User: An arginine on a target loop meets both a tryptophan and an aspartate of this 65-residue minibinder. The target is a mycothiol-dependent enzyme of the maleylpyruvate isomerase family, from Mycobacteriales.

Target: MPKPAVLMARDERSDLLDFLRTLTPEQWNAPSLCRGWSVKDVAAHMISYDDLGIVGMTKRLVKGRLIWANEAGVEEYRHLSATELLETFEQRLTPAGLTAGLGGMIGLVDGTIHHQDIRRALDQPRTIPSERLATVIAAVPSNPRLGAHKRIKGLRLVATDLDWAHGQGQEVRGPAEAIMMAISGRADALSDLAGAGHSTLAARVEIDAAKHDQ

Starting binder: MSYEEQWDRLDEILLRESAKLIKSGELTKQEVIDAIDFFGEESAKDPAGFKKNAMRILEEALAEL

Co-folded model of the target and the binder:
Amino acid sequence: MPKPAVLMARDERSDLLDFLRTLTPEQWNAPSLCRGWSVKDVAAHMISYDDLGIVGMTKRLVKGRLIWANEAGVEEYRHLSATELLETFEQRLTPAGLTAGLGGMIGLVDGTIHHQDIRRALDQPRTIPSERLATVIAAVPSNPRLGAHKRIKGLRLVATDLDWAHGQGQEVRGPAEAIMMAISGRADALSDLAGAGHSTLAARVEIDAAKHDQ
Amino acid sequence: MSYEEQWDRLDEILLRESAKLIKSGELTKQEVIDAIDFFGEESAKDPAGFKKNAMRILEEALAEL
């Protein structure tokens, strides 16, 4: 029987907490795949929406114009030590607030992708449980906040380690985690992918990054 | 309801709350106007995205005042 998304999100947060407890001070301060955010900032982001109700979330979205809503949340937590952040994270293993939204899918997708932002930045790979990864990758193409739809237009994505494919066109194939990360805009994952569509996807990922940087 | 439709519904609920927050003083009209202008500029770059929806919802919320 498939797990509810909220329970998968809790499992994902639990796996990340276990990993975060092993980190050195240097690793906590290392850059993540999220430009301008350290590993610590990414961890803070993942739990920063849990204590917001509709009022708080609406204010953050309007005042931050969506783009800076995440940064505002990270800033609120920057004064915490790594130890204090870990304690908060442990208290928030089951997502709440916005992160519990859409039956838990918001927290599951955000948590899984951002855990990989940390793992890839620190060169410490993990195996994502297959059911969790399958659930996340099925949702990413249609998630309007990730922008994947534009990057994958006219491409056929084929996972090599899951029974999953999406779209039509020139093929991009590789591990499902690499597909998830690349179509979510993480150029780091492009080196794990292959196929006739690879150069098209790479150009789109790199163009999006350059446009936002400029 | 599809995943994309669920996201759209969530966004609408959150952004429509802005009219109540202006009335209660939790947001100013100017903060909402600034957000509308920003989303309008951004939606020109990506017309099929959330930002056009956000602009429309905030405009409707201001119109209720």

Advisor: That is the target's Arg145, which touches binder Trp7 and forms a salt bridge with binder Asp11. The binder's first helix covers a largely hydrophobic surface, while its second lies against the target loop carrying Arg65 and Leu66. All structures and binding effects here are computed, not measured, and may be mistaken.

User: Is binding preserved, improved, or reduced following Glu17→Ile + Glu26→Asp?

Advisor: Predicted to be preserved. Isoleucine touches target Ile54 and Thr58 as glutamate does, and the shorter aspartate still pairs with target Lys59. The starting design remains the running best.

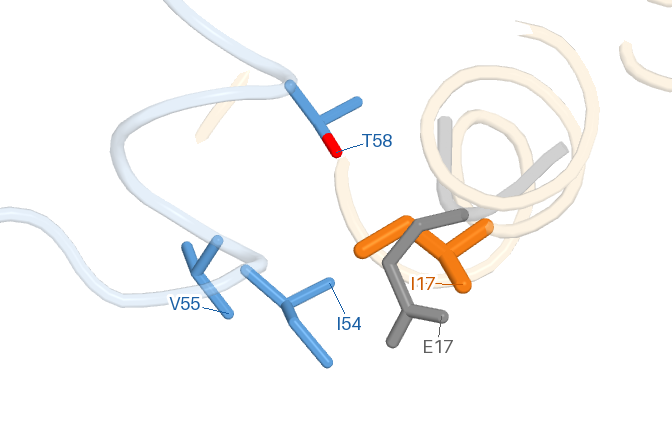
Glu17→Ile near target Ile54, Val55 and Thr58, with the old side chain gray, the new one orange and target residues blue. The close-ups each come from a single predicted structure, whose polar contacts are dashed; a bond that most other predictions lack is treated as absent in the text.

User: Tell me if Glu4→Asn + Gln6→Leu compromises binding.

Advisor: Yes, predicted binding is severely compromised. Originally, binder Glu4 grazes target Ser142 and binder Gln6 rests on target Leu102. The variant cannot be placed reliably on the target, so contacts cannot explain the loss.

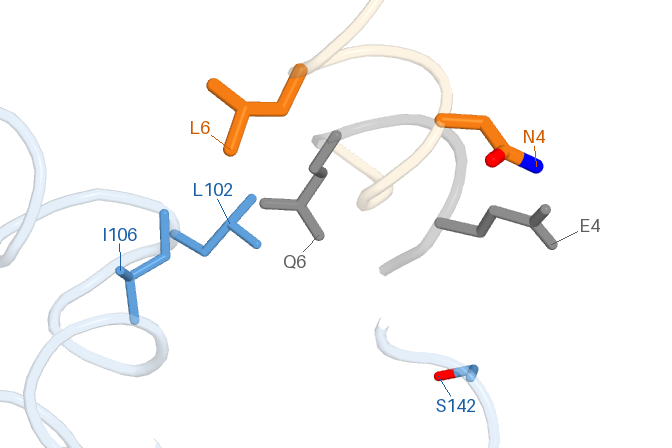
Glu4→Asn + Gln6→Leu with target Leu102, Ile106 and Ser142.

User: Would the binder bind better or worse after Leu14→Ile?

Advisor: Better, as modelled. In the first helix, leucine contacts target Ile54, Met57, Thr58 and Leu61, whereas isoleucine keeps only Met57. Nearby, binder Ile13 gains target Ile54 and binder Glu17 gains target Val55, though other contacts disappear. The beta-branched side chain may seat the helix differently. This becomes the running best.

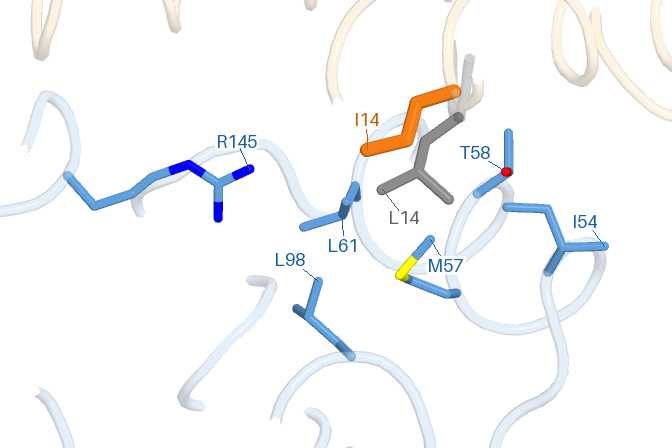
Leu14→Ile with target Ile54, Met57, Thr58 and Leu61.

User: How's binding affected by Phe39→Tyr + Glu59→Arg?

Advisor: Positively, in the prediction, and both substitutions carry forward. The second helix's phenylalanine lies against target Leu61 and Arg65. Tyrosine keeps the Arg65 contact and hydrogen-bonds to the target backbone at Leu61 and Leu66. Binder position 59, in the third helix, makes no lasting contact either way, so the added hydroxyl is a plausible but unisolated cause.

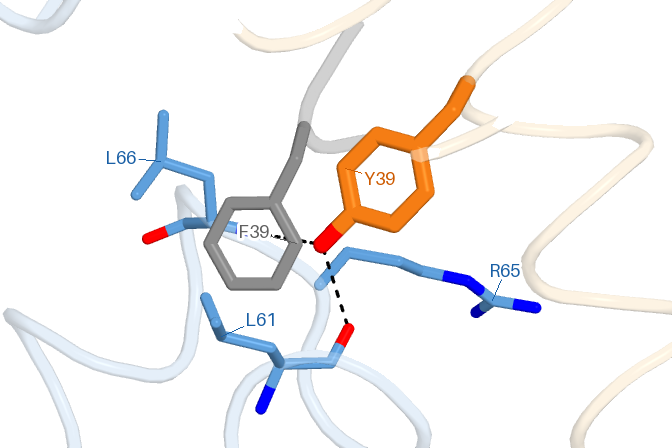
Phe39→Tyr with target Leu61, Arg65 and Leu66, the old binder overlaid on the new pose.

User: Is Arg9→Lys likely to be harmful to binding?

Advisor: No, likely neutral. Both side chains are positive, and neither steadily engages the target from this first-helix position. The running best keeps arginine.

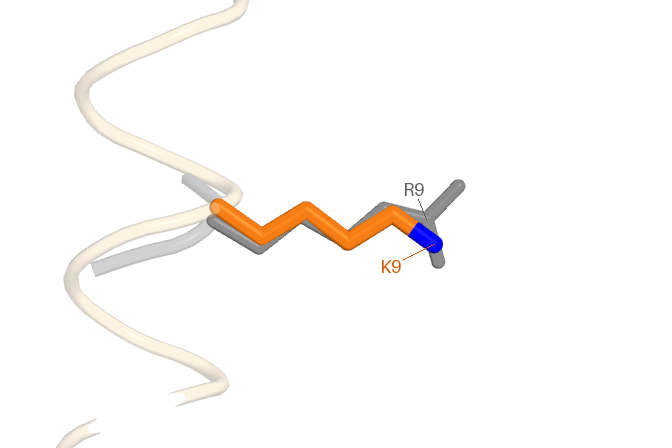
Arg9→Lys on the binder.

User: What's the likely effect of Phe38→Ala + Ser43→Leu?

Advisor: Likely a gain in binding, giving a new running best. In the second helix, alanine gives up target Ile67 but still touches Arg65. Leucine reaches target Leu66 and Arg145, where serine has no stable contact. That nonpolar packing may outweigh losing the ring, though the two effects aren't separated.

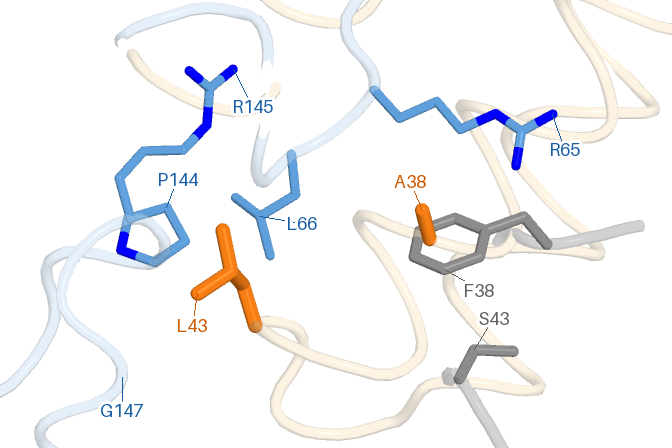
Phe38→Ala + Ser43→Leu with target Arg65, Leu66 and Arg145, the old binder overlaid on the new pose.

User: Is binding preserved, improved, or reduced following Asp11→Glu + Leu43→Lys?

Advisor: Reduced, by prediction, so neither is kept. The longer acid loses the salt bridge to target Arg145 and only brushes Pro144. Lysine hydrogen-bonds to that arginine's backbone but loses target Leu66. Both the broken ion pair and a positive charge beside arginine could contribute.

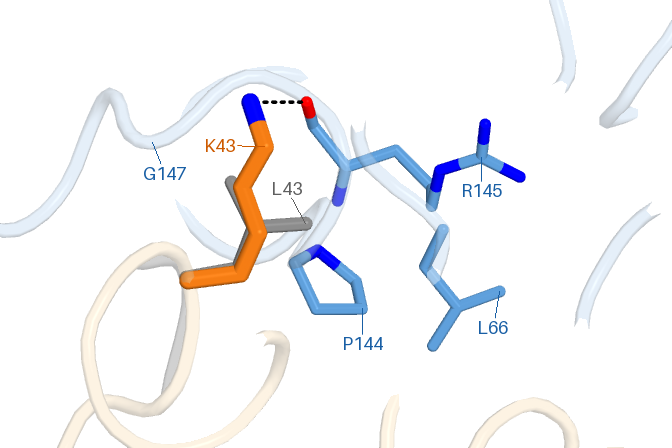
Leu43→Lys with target Leu66, Pro144 and Arg145.

User: Tell me if Glu17→Lys compromises binding.

Advisor: Yes, binding is expected to weaken, so glutamate stays. Lysine still touches target Ile54 and Thr58, but elsewhere binder Asp34 loses its salt bridge to target Arg65. A positive charge may be unwelcome beside a target helix already carrying Lys59 and Lys63.

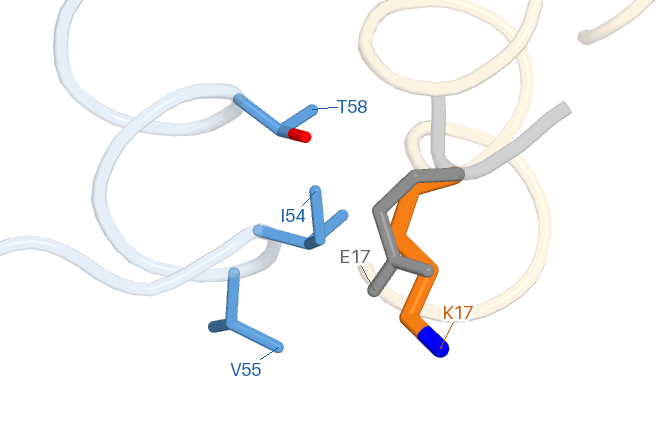
Glu17→Lys with target Ile54, Val55 and Thr58.

User: Would the binder bind better or worse after Gln6→Leu + Glu42→Tyr?

Advisor: Neither, it should be similar, and the running best stands. Leucine keeps glutamine's contact with target Leu102. Tyrosine, in the second helix, trades target Leu66 for Ile67 and retains a backbone hydrogen bond to Lys150. Leucine's tolerance here suggests the earlier large loss involves Glu4→Asn or that variant's different background.

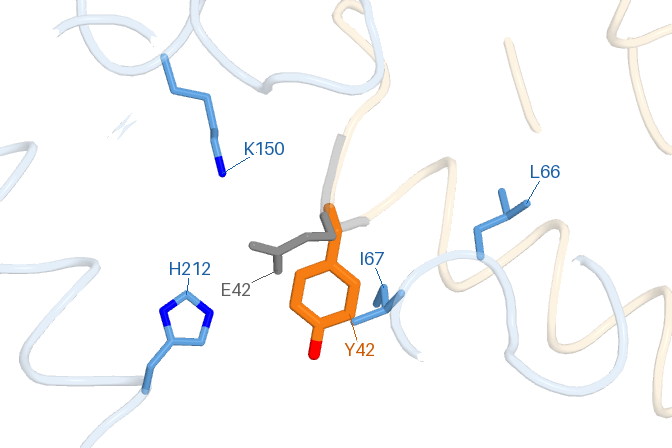
Glu42→Tyr with target Leu66, Ile67 and Lys150.

User: How's binding affected by Tyr39→Asp?

Advisor: Negatively, with a large predicted loss. In the running best, tyrosine lies against target Arg65 and Leu66 and hydrogen-bonds to the backbone of Leu61 and Arg65. Aspartate holds none of these contacts, probably being too short and too costly to bury.

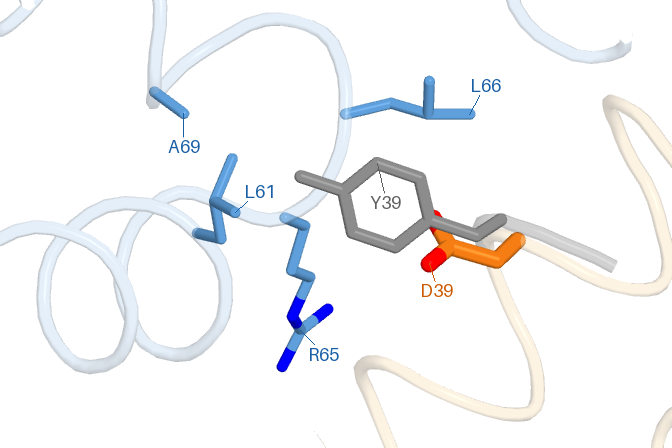
Tyr39→Asp with target Leu61, Arg65 and Leu66.

User: Is Ile14→Leu + Glu17→Ser likely to be harmful to binding?

Advisor: Yes, likely harmful. Leucine regains target Leu61, while serine hydrogen-bonds to target Thr58 but leaves Ile54. The result fits the earlier preference for isoleucine at binder position 14, although serine may share responsibility. New contacts alone don't guarantee improvement.

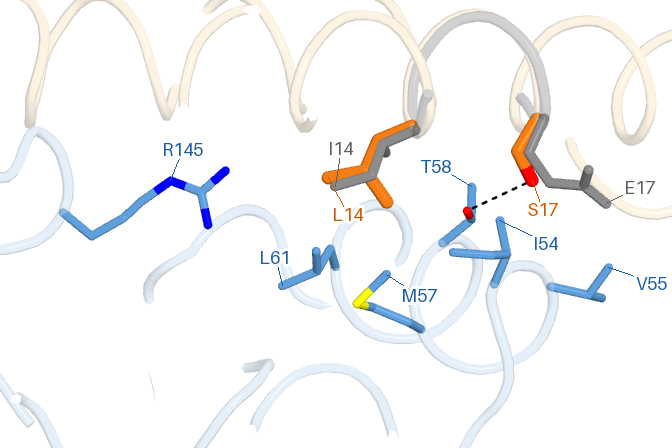
Ile14→Leu + Glu17→Ser with target Ile54, Met57, Thr58 and Leu61.

User: What's the likely effect of Glu17→Tyr + Asp34→Trp?

Advisor: Likely a large loss in binding. Tyrosine adds target Val55 to glutamate's contacts, but tryptophan, in the second helix, loses aspartate's packing and salt bridge with target Arg65. Binder Tyr39 and Leu43 also shed contacts, suggesting that this helix loosens.

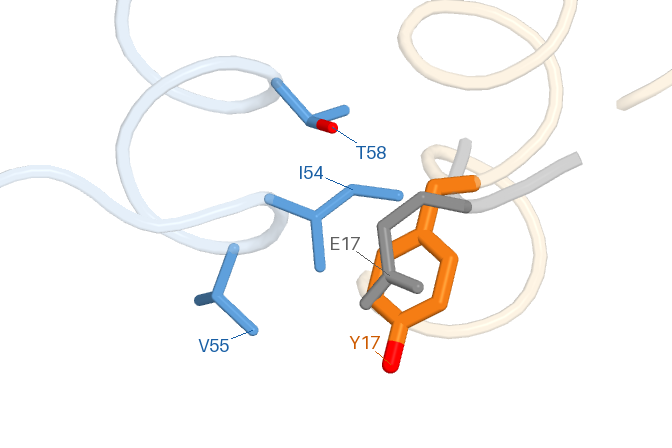
Glu17→Tyr with target Ile54, Val55 and Thr58.

User: Is binding preserved, improved, or reduced following Leu21→Ala + Glu26→His?

Advisor: Sharply reduced, according to the prediction. Binder Leu21 covers target Thr58 and Lys59, and Glu26, in the following binder loop, pairs with that lysine. No dependable bound arrangement emerges for the variant, so losing both packing and charge pairing is only an inferred cause.

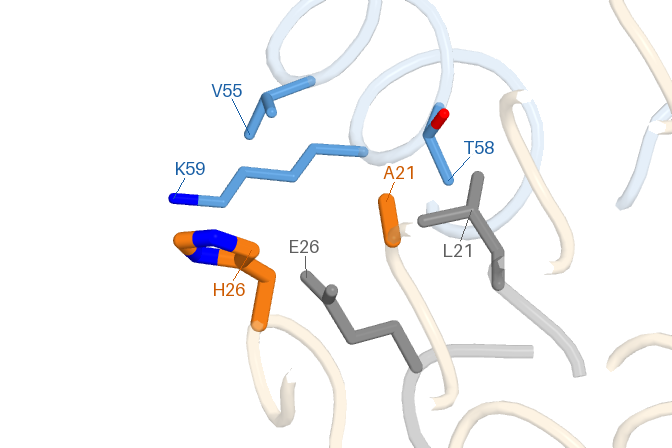
Leu21→Ala + Glu26→His with target Val55, Thr58 and Lys59.

User: Tell me if Leu27→Val + Tyr39→Trp compromises binding.

Advisor: Yes, modelled binding is compromised. In the binder loop, the shorter valine keeps target Val62 but loses Lys63. Tryptophan touches target Leu66 without tyrosine's hydrogen bonds to the backbone, so an aromatic ring alone may not suffice. Neither substitution is kept.

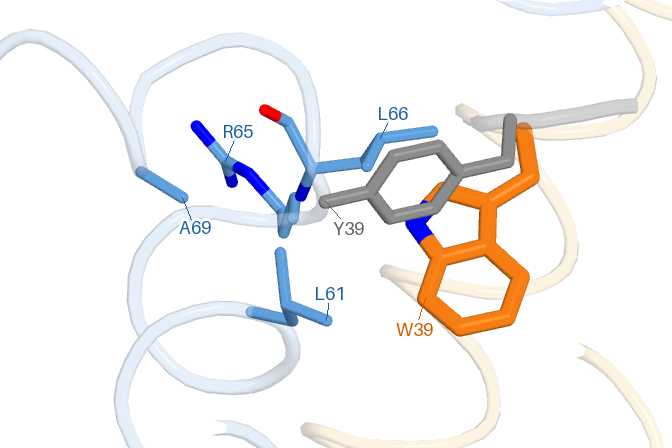
Tyr39→Trp with target Leu61, Arg65 and Leu66.

User: Would the binder bind better or worse after Asp34→Glu + Glu42→Ala?

Advisor: Neither, it is expected to be similar, leaving the running best unchanged. The longer acid still pairs with target Arg65. Alanine loses target Leu66 but keeps the backbone hydrogen bond to Lys150, which apparently needs no particular binder side chain.

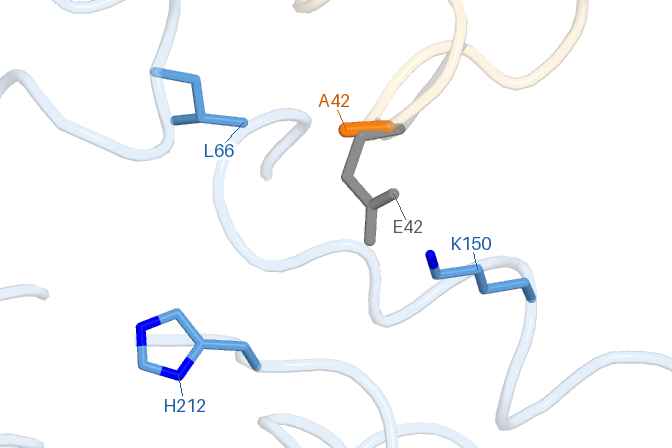
Glu42→Ala with target Leu66, Lys150 and His212.

User: How's binding affected by Glu17→Arg + Glu31→Leu?

Advisor: Very negatively, as computed. Beforehand, binder Glu17 touches target Ile54 and Thr58, and Glu31 in the binder's second helix pairs with target Lys63. The variant's placement is too uncertain to read, but removing two acids and adding a base plausibly suits this positive surface poorly.

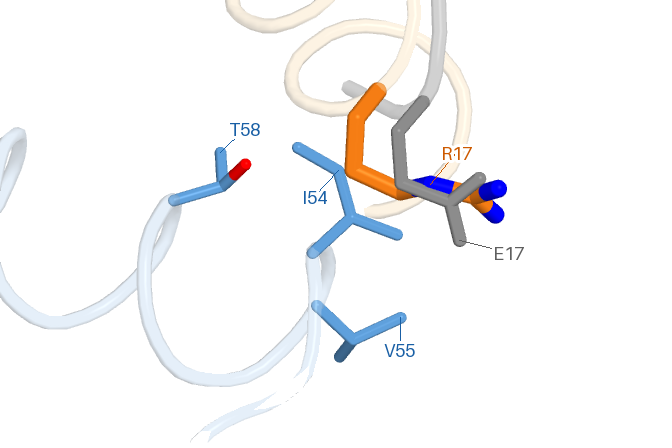
Glu17→Arg with target Ile54, Val55 and Thr58.

User: Is Leu43→Phe likely to be harmful to binding?

Advisor: Yes, likely very harmful. Phenylalanine loses leucine's hold on target Leu66 and Arg145, and binder Asp34 and Glu42 lose their links to target Arg65 and Lys150, respectively. The rigid ring may fit badly and displace the second helix.

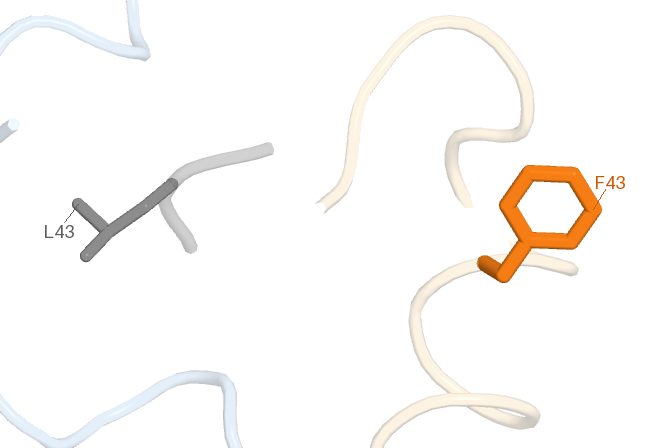
Leu43→Phe, with the old binder overlaid on the new pose.

User: Which design is best overall?

Advisor: The one carrying Leu14→Ile + Phe38→Ala + Phe39→Tyr + Ser43→Leu + Glu59→Arg. It is predicted to bind far better than the start, with a confidently modelled interface.

Final binder: MSYEEQWDRLDEIILRESAKLIKSGELTKQEVIDAIDAYGEELAKDPAGFKKNAMRILREALAEL

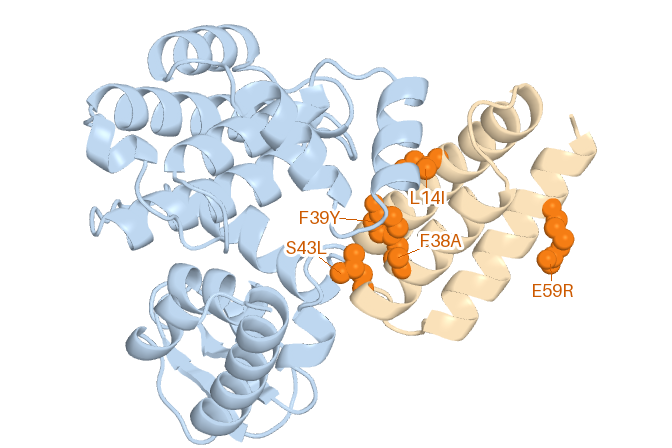
The final complex, with the target pale blue, the binder pale orange and side chains differing from the start as orange spheres.

User: What does this target want from a binder?

Advisor: The predictions favor fitted hydrophobic side chains bordered by acids. On the binder's first helix, Tyr3 and Trp7 cover the region around target Leu102 and Asn143, though neither is varied. Isoleucine is preferred to leucine at binder position 14, against target Met57, and binder Leu21 and Leu27 continue along that target helix.

On the second helix, they favor tyrosine at 39, hydrogen-bonding to the target backbone, and leucine at 43, between target Leu66 and Arg145. Alanine suffices at 38, and 42 appears tolerant. Binder acids at 11, 26, 31 and 34 complement target Arg145, Lys59, Lys63 and Arg65, respectively, with either acid tolerated at 26 and 34.

The clearest things to avoid in the binder are lysine at 17, aspartate at 39 and phenylalanine at 43. Paired substitutions also argue, less directly, against breaking those salt bridges, shrinking Leu21 or Leu27, or introducing asparagine at 4, arginine at 17, tryptophan at 39 or lysine at 43.